Researcher: The target is a glutaredoxin from Gammaproteobacteria: MAKIEIYTKHYCPHCKAAKHTLKRLGLTYREIEVSDNPTRLNEMKNRSQRRTVPQIFVGDHHVGGNDDLVASIRSGNFEQILERQGITHNAK

The starting binder is this nanobody: QLQLVESGGGLVQAGGSMRLSCAASGTISDYAMGWHRQAPGKQRELVAKILDEYERYDDSVKGRFTISRDNTKNTVYLQMNSLKVEDTAVYYCAAADGFFLRPAYWGQGTQVTVSS

Where do they meet?

Modeller: Around target Arg24 to Leu27, Ile73 to Leu82, and the C-terminal tail. Numbering is sequential along each chain, not an antibody scheme. All structures and outcomes here are computed, with no experimental confirmation.

Researcher: Binder Leu51 in CDR2 touches target Arg24; Phe100 in CDR3 nestles among target Leu25, Leu27, Phe78 and Leu82. Is p.Leu51Trp with p.Phe100Thr expected to enhance or reduce affinity?

Modeller: Expected to reduce it greatly, with no reliable pose. Threonine may be too small and polar for that hydrophobic patch, though tryptophan could contribute.

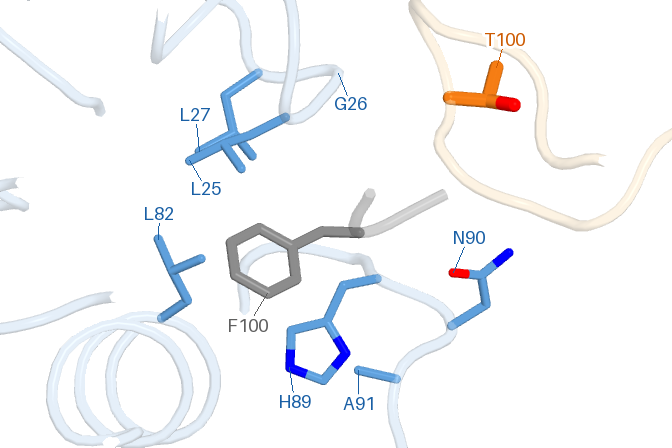
p.Phe100Thr overlaid on the starting pose near target Leu25 and Leu82, with the old side chain gray, the new orange and the target blue. Each close-up shows one of several predicted models, with close polar atoms joined by dashes; some don't hold up in repeat predictions, and the text doesn't count them.

Researcher: Binder Lys49 grazes target Asn90, Arg102 rests against it, and Leu51 meets target Arg24. Are p.Lys49Ala, p.Leu51Asp and p.Arg102Ser together worth it?

Modeller: Probably not; binding is predicted to fall steeply. Placement becomes uncertain, perhaps because shorter side chains sacrifice packing.

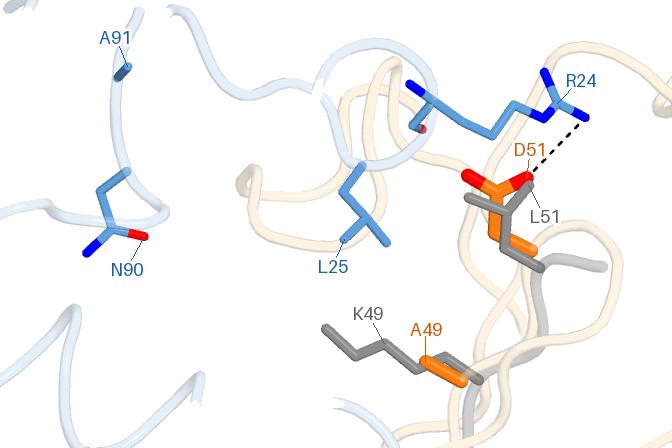
p.Leu51Asp and p.Lys49Ala beside target Arg24 and Asn90.

Researcher: Binder Asp30 in CDR1 salt-bridges target Arg24, and Gly98 skims target Arg24 to Gly26. Predict how p.Asp30Tyr with p.Gly98Leu affects complex formation.

Modeller: It is predicted to be strongly disfavoured, without a dependable structure. Lost charge pairing or crowding could explain it.

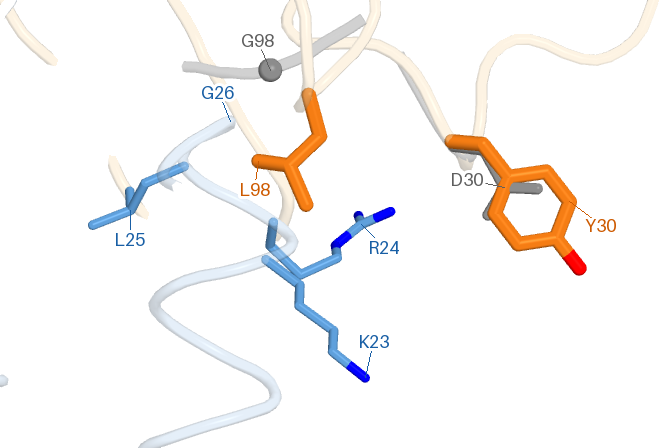
p.Gly98Leu and p.Asp30Tyr overlaid on the starting pose near target Arg24 and Gly26.

Researcher: Binder Tyr54 in CDR2 lies against target Ile73 and Arg74. Should I expect p.Tyr54Phe to leave binding intact, or change it?

Modeller: Change it, for the better, in the prediction. The ring keeps both partners and adds target Thr21; losing the hydroxyl probably suits this largely nonpolar contact. This design becomes the parent for further mutations.

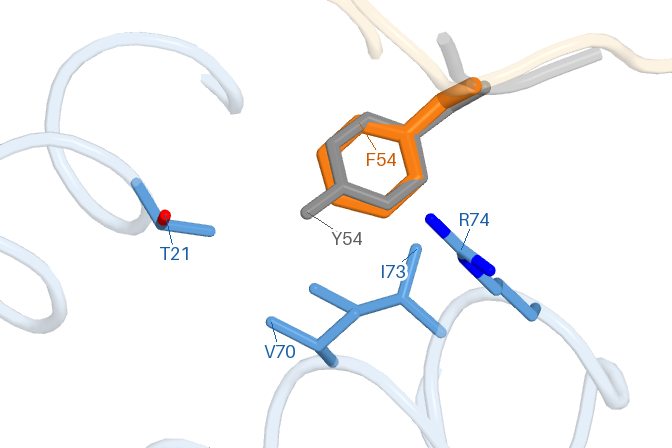
p.Tyr54Phe among target Thr21, Val70, Ile73 and Arg74.

Researcher: Could you tell me whether p.Leu51Ile, at the contact with target Arg24, improves or spoils binding?

Modeller: It is predicted to do neither. Isoleucine keeps that contact, suggesting either aliphatic shape serves. The parent retains leucine.

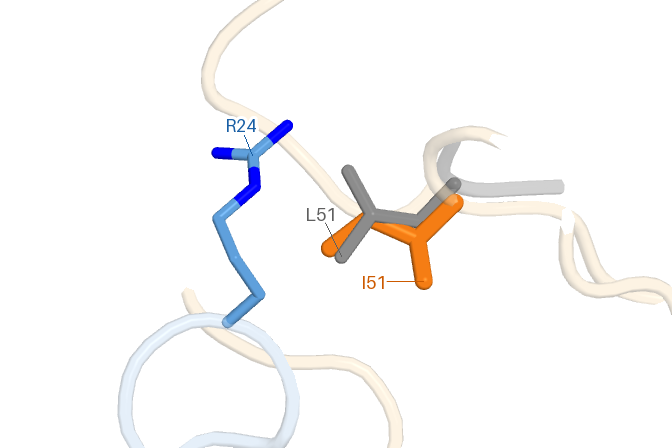
p.Leu51Ile beside target Arg24.

Researcher: Binder Arg56 bonds to target Glu79 and Ile73. Beside the lightly touching Gly98, binder Phe99 pairs backbones with target Arg24 and covers Leu25. Should p.Arg56Lys, p.Gly98Ile and p.Phe99Leu raise or lower affinity?

Modeller: They are expected to lower it sharply. No trustworthy pose emerges, so their effects cannot be separated.

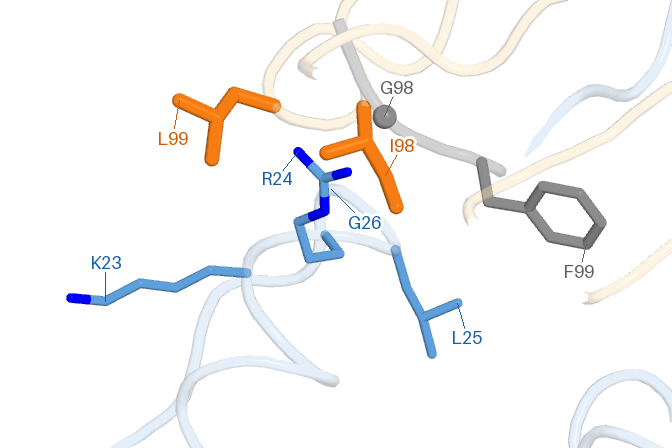
p.Phe99Leu and p.Gly98Ile on the parent's pose near target Arg24 and Leu25.

Researcher: Binder Phe54 touches target Thr21, Ile73 and Arg74, while Phe99 and Phe100 share target Leu25. Is combining p.Phe54Tyr, p.Phe99Tyr and p.Phe100Thr worthwhile?

Modeller: Probably not; predicted binding drops heavily and the pose is unresolved. This undoes the earlier gain, and threonine may again underfill the hydrophobic patch.

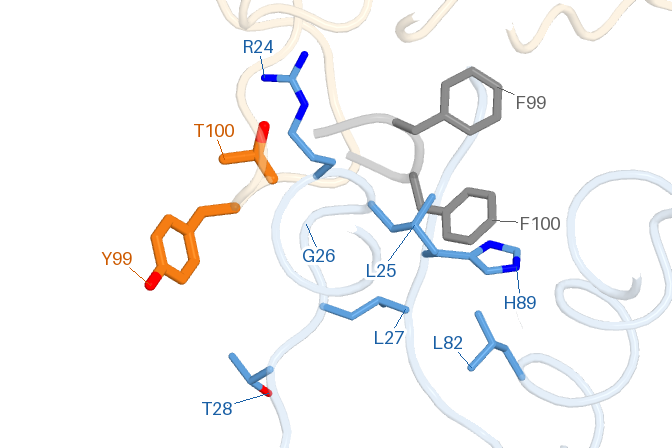
p.Phe100Thr and p.Phe99Tyr on the parent's pose near target Leu25 and Leu82.

Researcher: Binder Phe100 also pairs backbones with target Leu25 and Asn90, and touches target Glu79. Predict the effect of p.Phe100Lys alone.

Modeller: Complex formation is predicted to be heavily disfavoured, with no credible placement. Despite the nearby glutamate, a charge probably sits badly among the target's leucines.

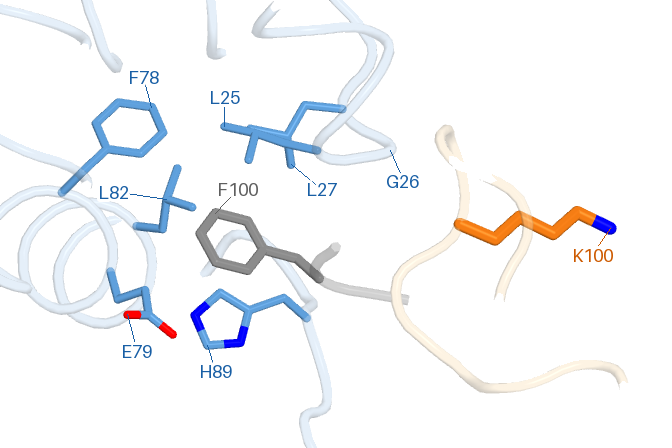
p.Phe100Lys on the parent's pose near target Leu25, Phe78 and Glu79.

Researcher: Binder Phe100 fills that patch, and Leu101 leans on target Gly26. Would p.Phe100Leu with p.Leu101Gln leave binding intact?

Modeller: It is predicted to change for the better, giving a new parent. Leu100 keeps the backbone bonds and touches target Leu25, Phe78 and Glu79, while Gln101 hydrogen-bonds to target Gly26's backbone. That bond may offset the reduced packing, but neither mutation is isolated.

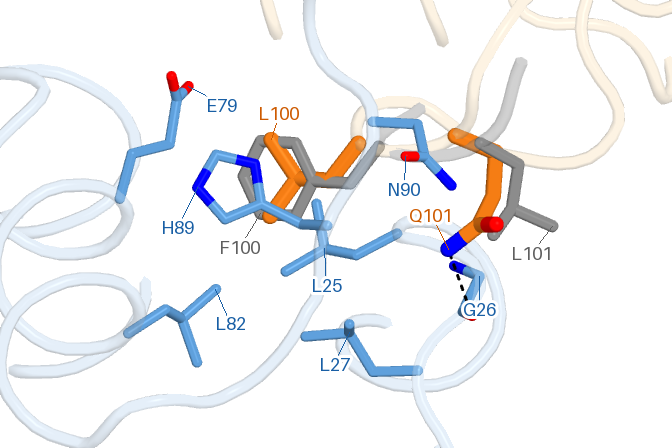
p.Phe100Leu and p.Leu101Gln near target Leu25, Gly26 and Glu79.

Researcher: Binder Leu51 meets target Arg24, Leu100 occupies the patch, and Ala104 has no steady partner. Would p.Leu51Ile, p.Leu100Tyr and p.Ala104Leu improve or spoil binding?

Modeller: They are predicted to spoil it badly, leaving no reliable contacts to explain why. Isoleucine alone is neutral, so suspicion falls on the others or the combination.

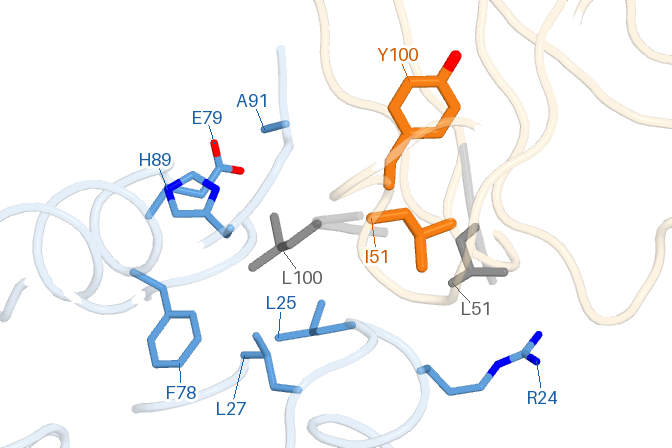
p.Leu100Tyr and p.Leu51Ile on the parent's pose near target Arg24 and Phe78.

Researcher: Binder Glu53 only brushes target Arg74, while Leu100 contacts target Leu25, Phe78 and Glu79. Is p.Glu53Gly with p.Leu100Phe affinity-enhancing or affinity-reducing?

Modeller: Expected to be strongly reducing. Gly53's backbone bonds to target Arg74 and Phe100 regains target Leu27 and Leu82, but binder Arg56 loses its bond to target Ile73. Those contacts hardly explain the drop; glycine may loosen CDR2.

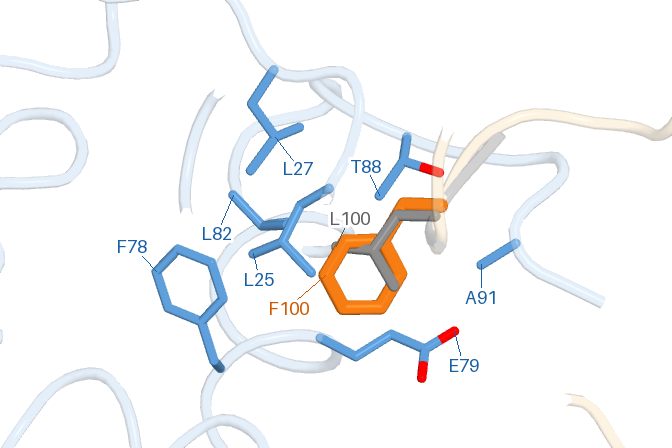
p.Leu100Phe among target Leu25, Leu27, Phe78 and Leu82.

Researcher: Binder Asp52 in CDR2 forms a salt bridge with target Arg24. Is p.Asp52Trp worth it?

Modeller: Probably not; a large loss of binding is predicted, with no settled pose. Tryptophan cannot supply the negative charge, and its bulk may also interfere.

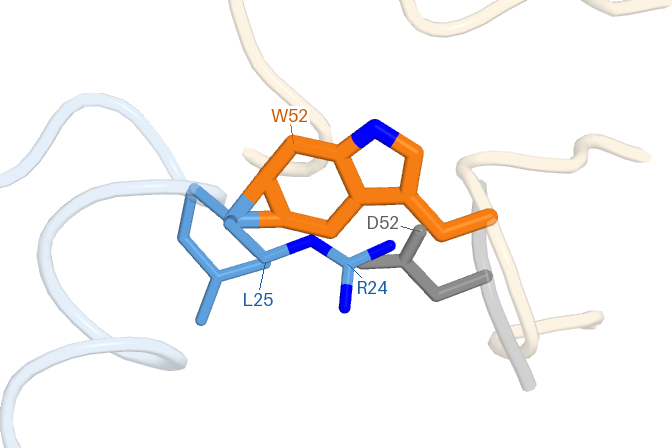
p.Asp52Trp beside target Arg24 and Leu25.

Researcher: The backbones of binder Ser29 and Phe99 bond to target Arg24, which Gly98 grazes. Predict the outcome of p.Ser29Trp, p.Gly98Phe and p.Phe99Gln.

Modeller: Complex formation is predicted to be greatly disfavoured, and the arrangement is unclear. Added bulk or poorer cover of target Leu25 could be responsible.

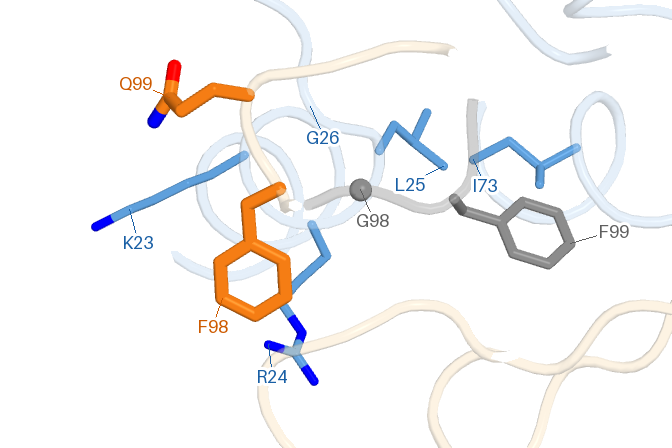
p.Phe99Gln and p.Gly98Phe on the parent's pose near target Arg24 and Leu25.

Researcher: Binder Asp30, Phe99 and Arg102 meet target Arg24, Leu25 and, faintly, Asn90, respectively. Should p.Asp30Pro, p.Phe99Val and p.Arg102Tyr preserve binding or change it?

Modeller: Change it, much for the worse, by prediction. The binder cannot be placed reliably; losing a salt bridge and an aromatic contact may both matter.

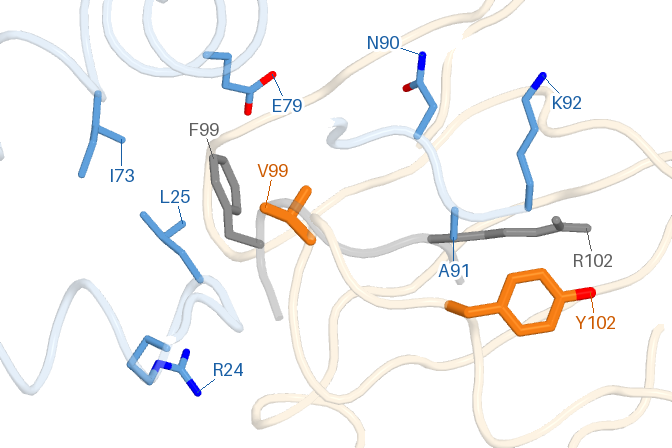
p.Phe99Val and p.Arg102Tyr near target Leu25 and Asn90.

Researcher: Binder Gly98 scarcely contacts target Arg24, Leu25 and Gly26. Could you say whether p.Gly98Gln alone improves or spoils binding?

Modeller: It is predicted to spoil it severely, with no convincing pose. Every replacement of this glycine accompanies a large loss, suggesting CDR3 needs its small size or backbone freedom.

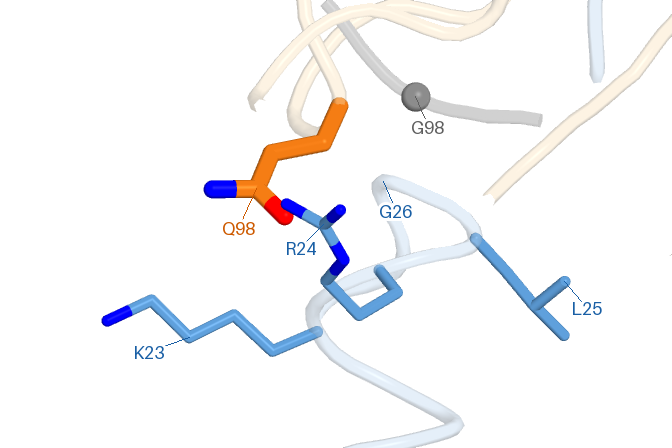
p.Gly98Gln on the parent's pose beside target Lys23 to Gly26.

Researcher: Binder Glu53 and Phe54 adjoin target Arg74, and Leu100 pairs backbones with target Leu25 and Asn90. Would p.Glu53Gly, p.Phe54Tyr and p.Leu100Phe enhance or reduce affinity?

Modeller: A large reduction is expected. Tyr54 keeps the ring's contacts, but position 100 loses its backbone bonds, and binder Phe99 and Arg56 lose hydrogen bonds to target Arg24 and Ile73. The loops may seat less well.

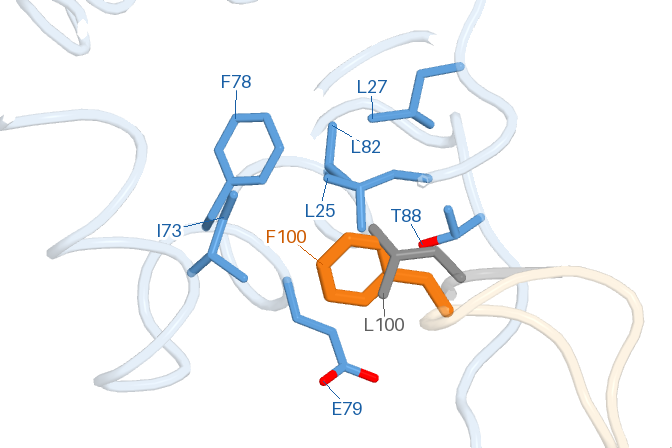
p.Leu100Phe near target Leu25, Phe78, Leu82 and Thr88.

Researcher: Binder Phe99 lays its ring on target Leu25. Is p.Phe99Glu worth making?

Modeller: Probably not; binding is predicted to plunge, leaving no dependable pose. A carboxylate is presumably a poor partner for leucine, even with target Arg24 nearby.

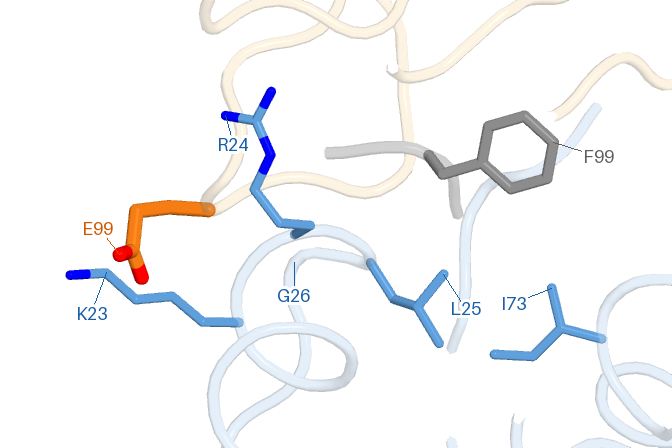
p.Phe99Glu on the parent's pose near target Arg24 and Leu25.

Researcher: Binder Asp97 grazes target Gly26, Gln101 bonds to it, and Leu100 sits in the patch. Predict the outcome of p.Asp97Tyr, p.Leu100Tyr and p.Gln101Leu.

Modeller: Complex formation is predicted to be favoured, and all three are kept. Tyr100 retains the backbone bonds and adds target Leu27, Leu82 and His89. Leu101 touches target Gly26 without the hydrogen bond, Tyr97 has no steady partner, and binder Asp30 regains a backbone bond to target Arg24. Fuller packing may help, but Tyr100 also appears in a much poorer design, so context probably matters.

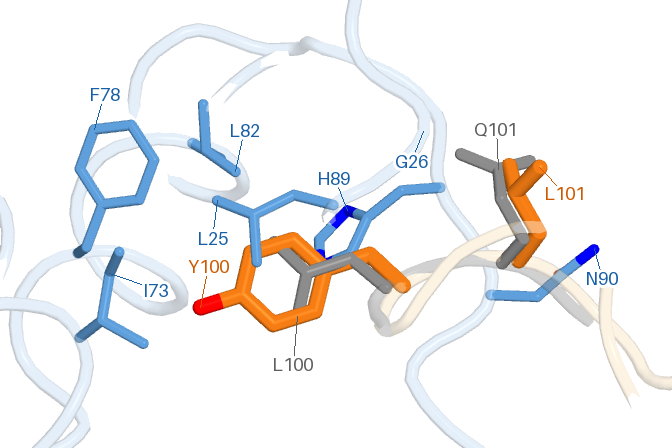
p.Leu100Tyr and p.Gln101Leu near target Gly26, Leu82 and His89.

Researcher: Which design is best overall?

Modeller: That one, predicted to bind far better than the start, with net mutations p.Tyr54Phe, p.Asp97Tyr and p.Phe100Tyr: QLQLVESGGGLVQAGGSMRLSCAASGTISDYAMGWHRQAPGKQRELVAKILDEFERYDDSVKGRFTISRDNTKNTVYLQMNSLKVEDTAVYYCAAAYGFYLRPAYWGQGTQVTVSS

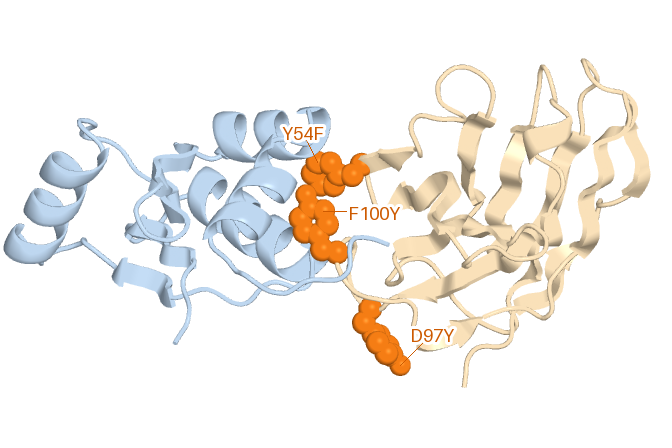
The final complex, target pale blue and binder pale orange, with side chains that differ from the start as orange spheres.

Researcher: What does this target want from a binder?

Modeller: The predictions favour surrounding target Arg24 with acidic Asp30 and Asp52, Ser29's backbone, and leucine or isoleucine at binder position 51. They prefer phenylalanine to tyrosine at 54, against target Thr21, Val70, Ile73 and Arg74, while binder Arg56 pairs with target Glu79.

In CDR3, they favour Gly98, Phe99 and a sizeable hydrophobic or aromatic residue at 100, combining backbone hydrogen bonds with cover of target Leu25 and Phe78. Leucine and glutamine both serve at 101. They disfavour glutamate at 99, lysine at 100, enlarging Gly98 and tryptophan at 52. Thr100 and Gly53 also look unfavourable, though each appears only alongside other mutations.